# Designing an antibody Fv against PTS sorbitol transporter subunit IIA

Our target was PTS sorbitol transporter subunit IIA from an unclassified Lactobacillus: MEFKTKITRIGSDALKAEDQMIVLFGTAVTDEIAEVSLGQEFIDPSTQKKFTIEAGDSILIGSKKYLVNYVGRMTQENMRSIGHVNLIFNTTDNHLASAVYLDGEMDPADISLGTIITYAKS

The starting heavy (HC) and light (LC) chains, each numbered sequentially, were: VH: QVQLQQSGAELVKPGASVKLSCKASGYSYTLYSMNWVRQRPEQGLEWIGWILSKNGKTQYNEKFKGKATLTTDTSSSTAYMQLSRLTSEDSAVYFCARRDFLLDEDYWGQGTLVTVSA VL: DIVMTQSPATLSVTPGDRVSLSCRASQSVEKLLHWYQQKSHESPRLLIKYASIRESGIPSRFSGSGSGSDFTLSINSVEPEDVGVYYCQNLYRGPYTFGAGTKLELK

Here is the predicted structure of the unmutated complex.
Amino acid sequence: MEFKTKITRIGSDALKAEDQMIVLFGTAVTDEIAEVSLGQEFIDPSTQKKFTIEAGDSILIGSKKYLVNYVGRMTQENMRSIGHVNLIFNTTDNHLASAVYLDGEMDPADISLGTIITYAKS
Amino acid sequence: QVQLQQSGAELVKPGASVKLSCKASGYSYTLYSMNWVRQRPEQGLEWIGWILSKNGKTQYNEKFKGKATLTTDTSSSTAYMQLSRLTSEDSAVYFCARRDFLLDEDYWGQGTLVTVSA
Amino acid sequence: DIVMTQSPATLSVTPGDRVSLSCRASQSVEKLLHWYQQKSHESPRLLIKYASIRESGIPSRFSGSGSGSDFTLSINSVEPEDVGVYYCQNLYRGPYTFGAGTKLELK
């Protein structure tokens, strides 16, 4: 089963190449977090409560594919509840509870309003 | 271990200014915001404002505009709040609290008592 | 400003009781509501974030529910250490207003 979201908001300080991290929230986001995060909404809202993700899965940002190396223990619950996940690129340090660790580098040019994020099972 | 260490108690005269500090340690300072909260004697909590550690952007409760000024110093991982033109109404404990972008953990400083006395 | 109304103002309980604390917002705050506990002479402690997500290290007897304008903090089986004041906070729009608190005390 695949899950697809669409980027609906880009905070003014959300996309910095040096961060190698993307903070994603659904609509339940505070003003200060909105400045440093991207908004995402599930294309099919009925699937959000069924969201799953495991190591070995893939995430596509547009057409660019990343292998999921590690998934924090709260990621599924937070995605199901408020659409929150941190995408962490090209590192294995500091395993955050609500995060997915991806193989490869983040490029801010790959992301704009309307970009589709696909969470795909292996 | 995450800590927010606030500066010591202040005893000041009406009309003065004071600058309170909140030194953060044990985490990546720029990944979080810092919120400031006031609690006057025998009263509830009042939100003052937030500052983003990453870029210094702020939002204030309108009640505190002109009274409070929030700043941050990323090189020392320290947030500051200056309180201006103090009156007895400003006597309170002032807390700093880390806001969690990463849905990790939230932490509060121990509070700084400010007493404004003629 | 969004007004947060908490009830009851004081709740007297016996250890083991199941209790519910109410927080009502004057307009919808969606899920952007946090619950805090403050014990005497201590800093507030975050219990529940975004209406229903329990903070790390918070005992499972605490749970939060609700969205929009009506929210509940539940304690399944109150323990003596739960004595204190419980605050809800709106995080939907600034100012991030707090409720006046519910004091939980032992009979």

Every structure and binding effect here was predicted from computer models, and none was measured.

## Mutant 1

HC p.Arg99Gln/HC p.Phe101Tyr/LC p.Leu32Arg was predicted to be highly unfavorable for binding. Originally, HC Arg99 formed a salt bridge with target Glu32, HC Phe101 lay against target Ile33 and Val36, and LC Leu32 covered target Ala28 and Val29. The mutant could not be placed reliably. Losing the charge pair may have hurt, but we could not separate the three changes. The starting design remained our template.

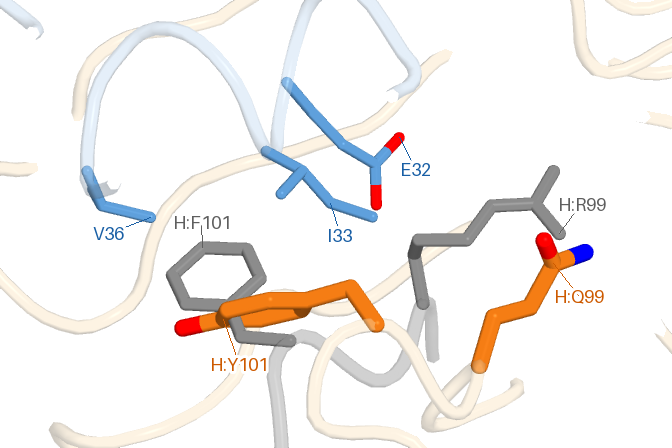
HC p.Arg99Gln/HC p.Phe101Tyr, with old side chains gray, new ones orange, and target Glu32, Ile33 and Val36 blue. Here and below, any dashes link polar atoms that lie close in one sampled model; the text goes by what most predictions agree on, which may be fewer bonds.

## Mutant 2

For the HC p.Ser28Thr variant, the interface was predicted to bind about the same. Neither side chain at this CDR-H1 position kept in contact with the target, so the extra methyl group presumably had nothing to rest against. We kept the template.

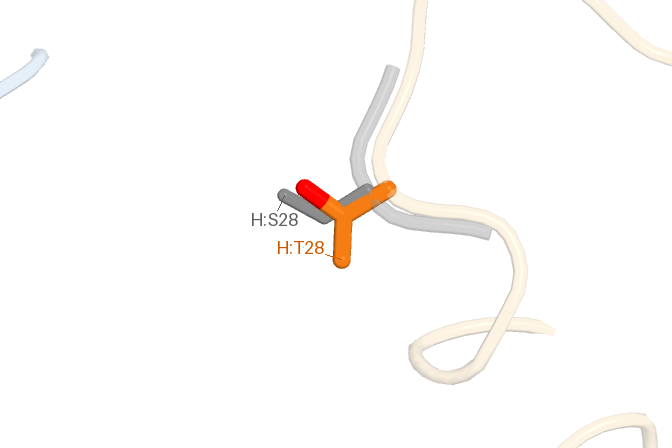
HC p.Ser28Thr, with no target residue near enough to draw.

## Mutant 3

HC p.Lys54Asn probably made no difference to binding, according to the prediction. In CDR-H2, lysine had paired with target Asp19 and hydrogen-bonded to the backbone of target Asp13. Asparagine offered only a hydrogen bond to that Asp13, suggesting that the salt bridge was dispensable. The change was not retained.

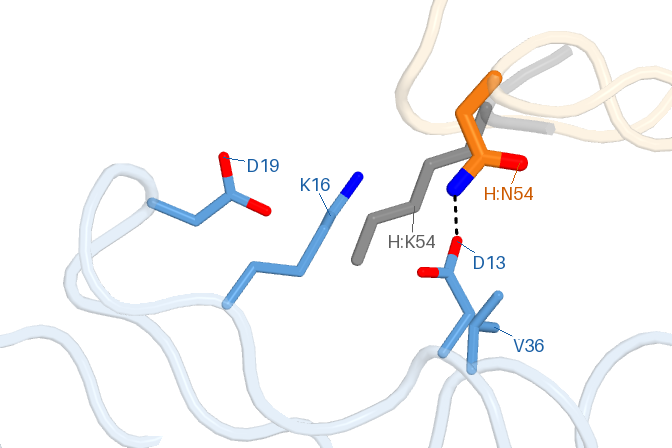
HC p.Lys54Asn beside target Asp13, Lys16, Asp19 and Val36.

## Mutant 4

Once HC p.Asp106Glu was in the sequence, predicted affinity was higher. Neither acid at this CDR-H3 position steadily touched the target. Nearby, HC Phe101 gained contact with target Glu32 but lost its backbone hydrogen bond to target His84. These contacts did not clearly explain the gain. This mutant became the template.

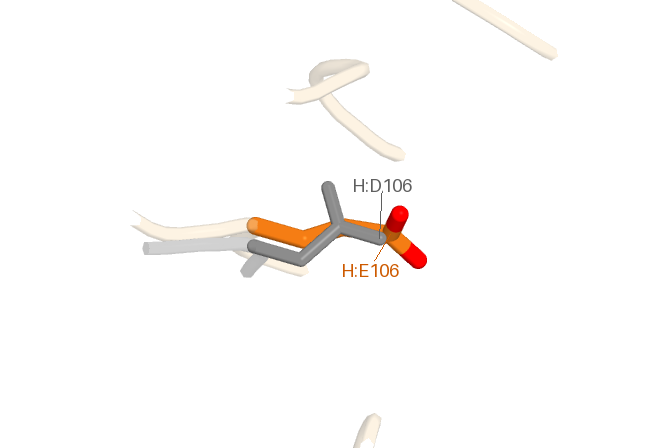
HC p.Asp106Glu, with no target residue within drawing range.

## Mutant 5

The consequence of HC p.Leu52Phe/HC p.Phe101Tyr/LC p.Tyr96Leu for complex formation was a predicted loss. HC position 52 switched from target Glu35 to Val36, and HC Tyr101 kept target Ile33 and Val36 but let go of Glu32. In CDR-L3, leucine could not replace the hydrogen bonds from LC Tyr96 to target Glu32 and the Asp31 backbone. Any of these could have contributed, and the template stood.

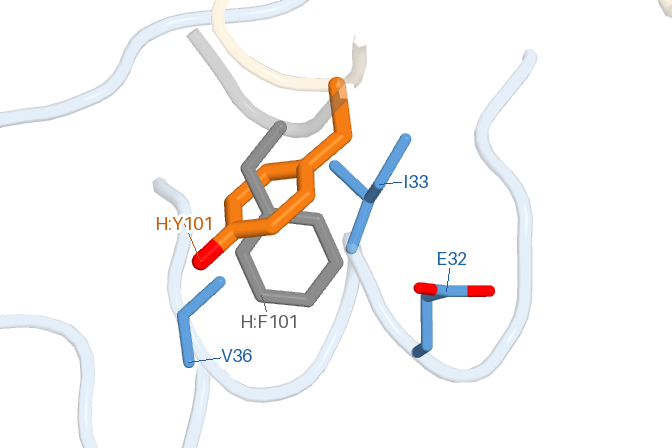
HC p.Phe101Tyr with target Glu32, Ile33 and Val36.

## Mutant 6

HC p.Ser33Lys was computed to be strongly unfavorable against this target. The small CDR-H1 serine had only grazed target Glu32, and with lysine no dependable binding arrangement emerged. You might expect a positive charge to suit a neighboring acid, but perhaps there was no room for so long a side chain. Serine stayed.

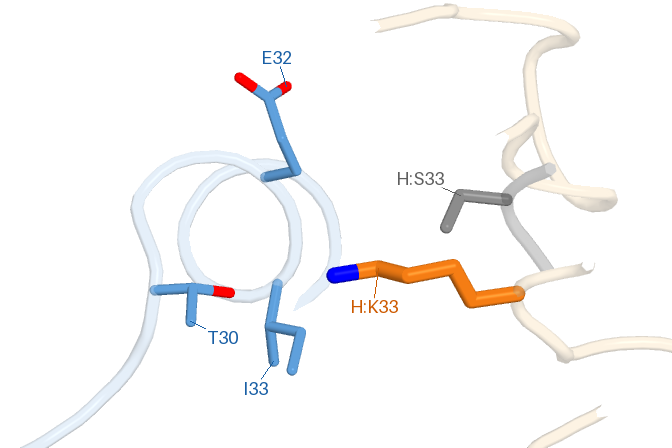
HC p.Ser33Lys near target Thr30, Glu32 and Ile33.

## Mutant 7

For the HC p.Leu52Lys variant, the modelled interface bound far worse. This CDR-H2 leucine had rested against target Glu35, and lysine turned that contact into a salt bridge. However, packing disappeared between HC Lys57 and that same glutamate, HC Trp50 and target Asp31, and LC Leu91 and target Thr30. The new charge pair apparently could not repay the disruption around it, so we kept leucine.

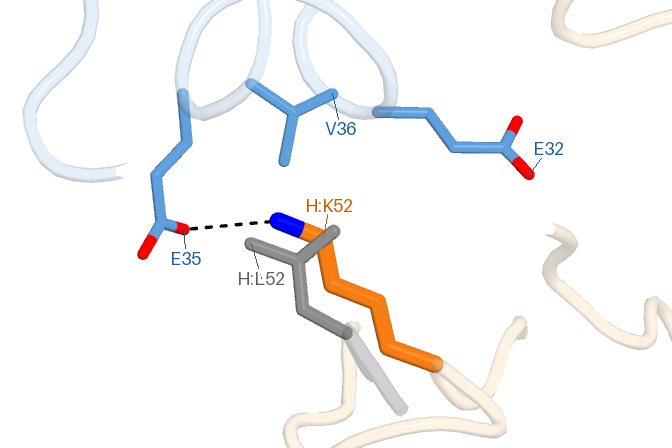
HC p.Leu52Lys with target Glu32, Glu35 and Val36.

## Mutant 8

HC p.Asn55Leu/LC p.Glu30Arg/LC p.Leu32Ile probably impaired binding severely, the prediction indicated. HC Leu55 still touched target Asp13 but could not hydrogen-bond as asparagine had. In CDR-L1, LC Arg30 made firmer contact with target Ala28, while LC Ile32 lost leucine's close fit to target Ala28 and Val29. The antibody also shifted, and HC Leu103 left target Phe25, Asn78 and His84. No single change could be blamed, and none was kept.

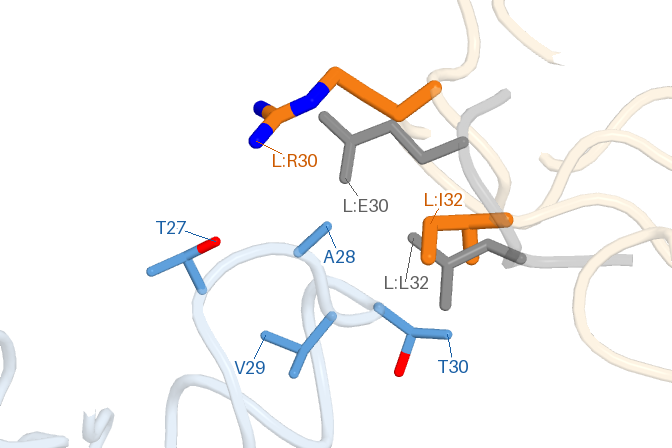
LC p.Glu30Arg/LC p.Leu32Ile beside target Thr27, Ala28, Val29 and Thr30.

## Mutant 9

With HC p.Leu52Phe alone in the template, expected affinity was much lower. The ring again met target Val36 instead of Glu35, and HC Trp50 again lost target Asp31. CDR-H3 also gave up packing against target Glu32 and Leu96. Despite new polar contacts from the light chain, the extra bulk seemed to spoil the fit. The template was unchanged.

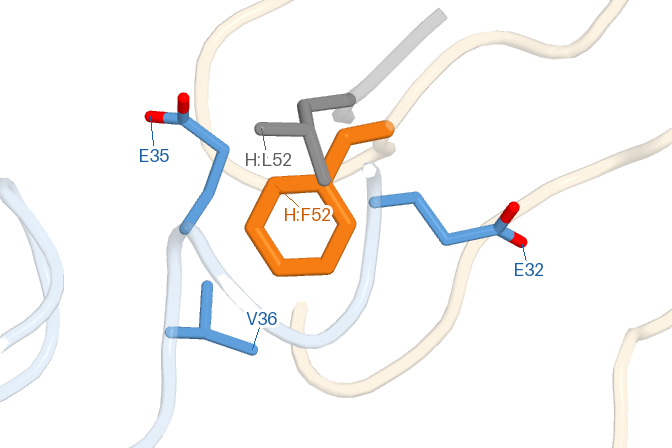
HC p.Leu52Phe with target Glu32, Glu35 and Val36.

## Mutant 10

For HC p.Leu52Glu, the computed consequence for complex formation was a large loss. Glutamate gave up leucine's contact with target Glu35 and only brushed target Glu32. Repulsion between acids was plausible, but lysine and phenylalanine had also fared badly. All three cost HC Trp50 its contact with target Asp31, suggesting that leucine's size and neutrality suited the local packing. Leucine remained.

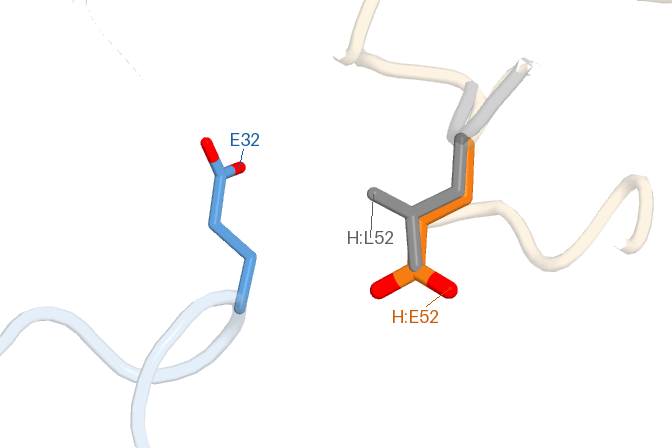
HC p.Leu52Glu near target Glu32, with the old binder overlaid on the new pose.

## Mutant 11

HC p.Tyr29Arg was predicted to be favorable for binding. The CDR-H1 tyrosine had made no lasting contact, whereas arginine just reached target Asp19 and Met21. HC Leu31 gained target Val36, and HC Ser33 packed against and hydrogen-bonded to target Glu32, although HC Leu102 lost target Asn86 and Leu96. Attraction to the aspartate may have helped, but so light a touch left the cause uncertain. This became the template.

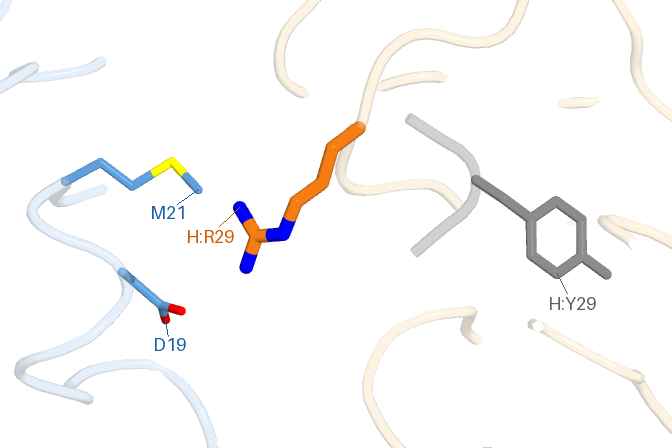
HC p.Tyr29Arg near target Asp19 and Met21, with the old binder overlaid on the new pose.

## Mutant 12

For the HC p.Ser53Ala/HC p.Phe101Tyr/LC p.Leu32Tyr variant, the interface was predicted to bind better. HC position 53 had no steady partner before or after. HC Tyr101 kept its packing against target Glu32 and Ile33, exchanged Val36 for Phe25, and added a hydrogen bond to Glu32, as did HC Asn35.

LC Tyr32 preserved leucine's contacts with target Ala28 and Val29, reached Thr30 and Ile82, and hydrogen-bonded to the Ala28 backbone. A ring bearing a hydroxyl plausibly suited both partly polar sites, but we could not credit any one change. All three entered the template.

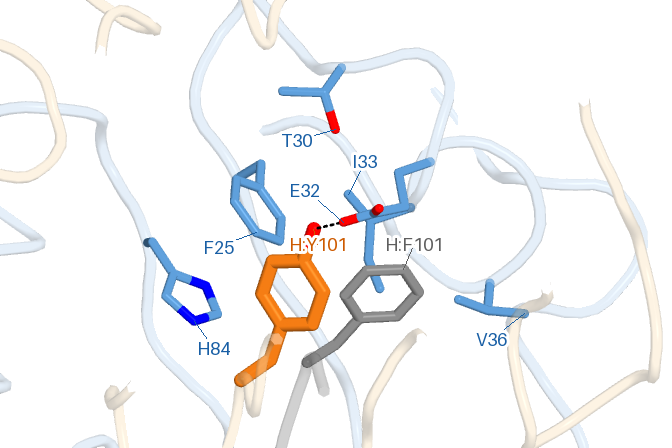
HC p.Phe101Tyr among target Phe25, Thr30, Glu32, Ile33, Val36 and His84.

## Mutant 13

HC p.Lys54Tyr/HC p.Leu102Met/LC p.Tyr92Ser probably impaired binding, as modelled. HC Tyr54 replaced the salt bridge to target Asp19 with a hydrogen bond. HC Met102 kept the backbone bonds to target Ala97 and Ser98 but traded contact with Asn86 for Met21. LC Ser92 lost tyrosine's packing against target Ala28 and Val29 and its backbone bond to Asp31, while LC Arg93 lost its bonds to target Val29 and Asp31. A loosened CDR-L3 was one possible explanation, untested on its own. We kept the template.

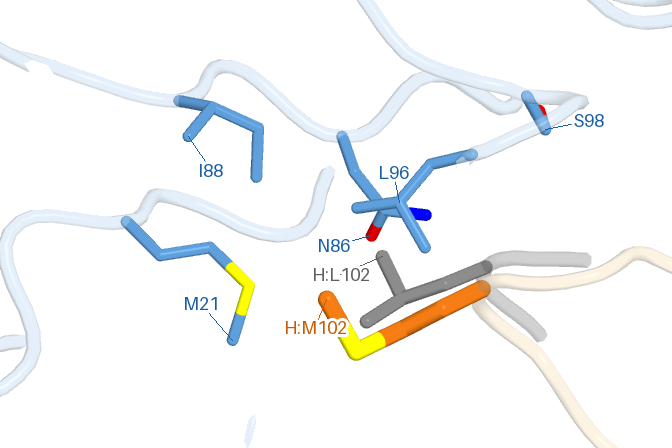
HC p.Leu102Met with target Met21, Asn86, Ile88, Leu96 and Ser98.

## Mutant 14

Once HC p.Glu105Leu was in place, predicted affinity was far lower. This CDR-H3 glutamate had formed a salt bridge with target Arg73, and uncharged leucine found no stable partner. That suggested a valuable charge pair, in contrast to the one removed in mutant 3. Glutamate stayed.

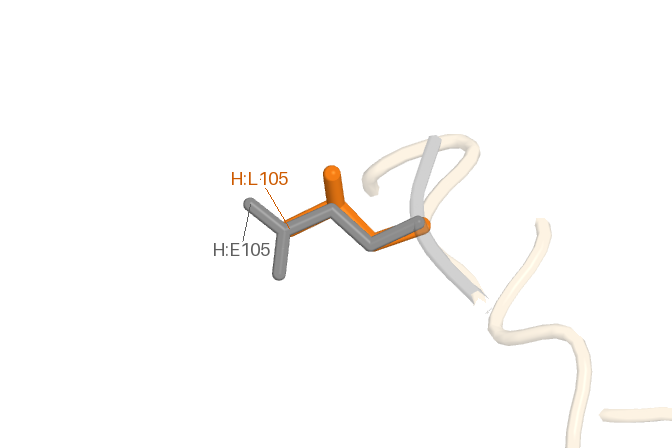
HC p.Glu105Leu, with the old binder overlaid on the new pose and no target residue close enough to show.

## Mutant 15

The predicted consequence of HC p.Asp104Leu for complex formation was a large loss. In CDR-H3, aspartate had hydrogen-bonded to target Asn78 and touched Met74 and Ser98. Leucine lay against target Phe25, Asn78 and His84 without that bond. Other contacts rearranged too, with HC Asn35 losing its bond to target Glu32. Nonpolar contact seemed a poor substitute for a polar anchor, and the template stood.

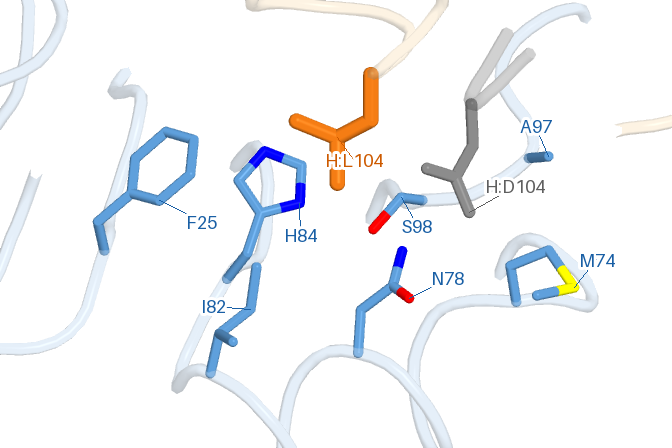
HC p.Asp104Leu among target Phe25, Met74, Asn78, His84 and Ser98.

## Mutant 16

HC p.Tyr101Asn was highly unfavorable for computed binding. Tyrosine had spanned target Phe25, Glu32 and Ile33, whereas the shorter asparagine merely skimmed target Phe25, His84 and Asn86. Target Glu32 lost its hydrogen bonds from both this position and HC Asn35. Polarity without the ring's reach and surface appeared insufficient, so tyrosine remained.

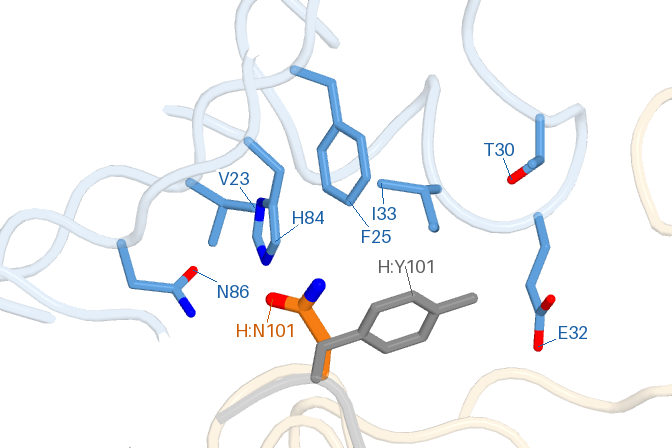
HC p.Tyr101Asn with target Phe25, Glu32, Ile33, His84 and Asn86.

## Mutant 17

For the LC p.Tyr50Val variant, the interface was predicted to bind worse. Both side chains at this CDR-L2 position touched target Ile82. With the smaller valine, however, HC Tyr101 lost target Phe25 and its hydrogen bond to Glu32, meeting Met21 and Leu96 instead. The light-chain ring may therefore have helped position CDR-H3. We kept the template.

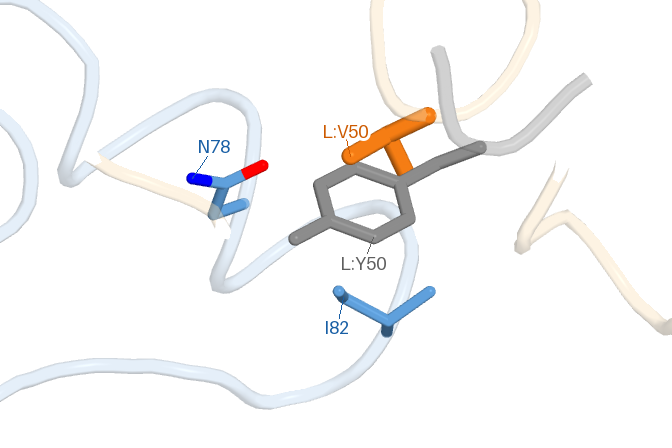
LC p.Tyr50Val beside target Asn78 and Ile82.

## What the predictions favored

The best design overall was mutant 12: VH: QVQLQQSGAELVKPGASVKLSCKASGYSRTLYSMNWVRQRPEQGLEWIGWILAKNGKTQYNEKFKGKATLTTDTSSSTAYMQLSRLTSEDSAVYFCARRDYLLDEEYWGQGTLVTVSA VL: DIVMTQSPATLSVTPGDRVSLSCRASQSVEKYLHWYQQKSHESPRLLIKYASIRESGIPSRFSGSGSGSDFTLSINSVEPEDVGVYYCQNLYRGPYTFGAGTKLELK

It carried HC p.Tyr29Arg/HC p.Ser53Ala/HC p.Phe101Tyr/HC p.Asp106Glu/LC p.Leu32Tyr. Its interface was modelled with confidence, and its predicted binding was far better than at the start.

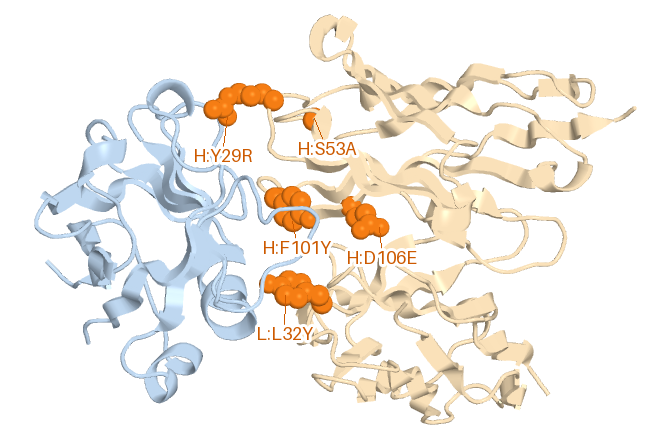
The whole final complex, with the target pale blue, the binder pale orange, and side chains differing from the start as orange spheres.

So what did this target want from a binder? Around its acidic Asp31, Glu32 and Glu35, the predictions favored well-placed hydrogen-bond donors and positive charges. HC Ser33, Asn35, Arg99 and Tyr101 converged on target Glu32, while LC Arg93 paired with target Asp31 and HC Lys57 with target Glu35. Across the site, the preference was for acids: HC Asp104 facing target Asn78, and HC Glu105 facing target Arg73.

The predictions also favored aromatic rings at HC 101, against target Phe25 and Ile33, and at LC 50, against target Ile82. Tyrosines at LC 32, 92 and 96 lined the target's Ala28 to Glu32 loop, though their support came only from combined changes. At the margins, HC Arg29 and HC Glu106 helped for less clear reasons.

The changes to avoid were replacing the small HC Ser33 with lysine, putting charge or aromatic bulk in place of HC Leu52, shrinking the rings at HC 101 or LC 50, and making HC 104 or 105 hydrophobic. Even a new salt bridge came with worse predicted binding when the packing around it was lost.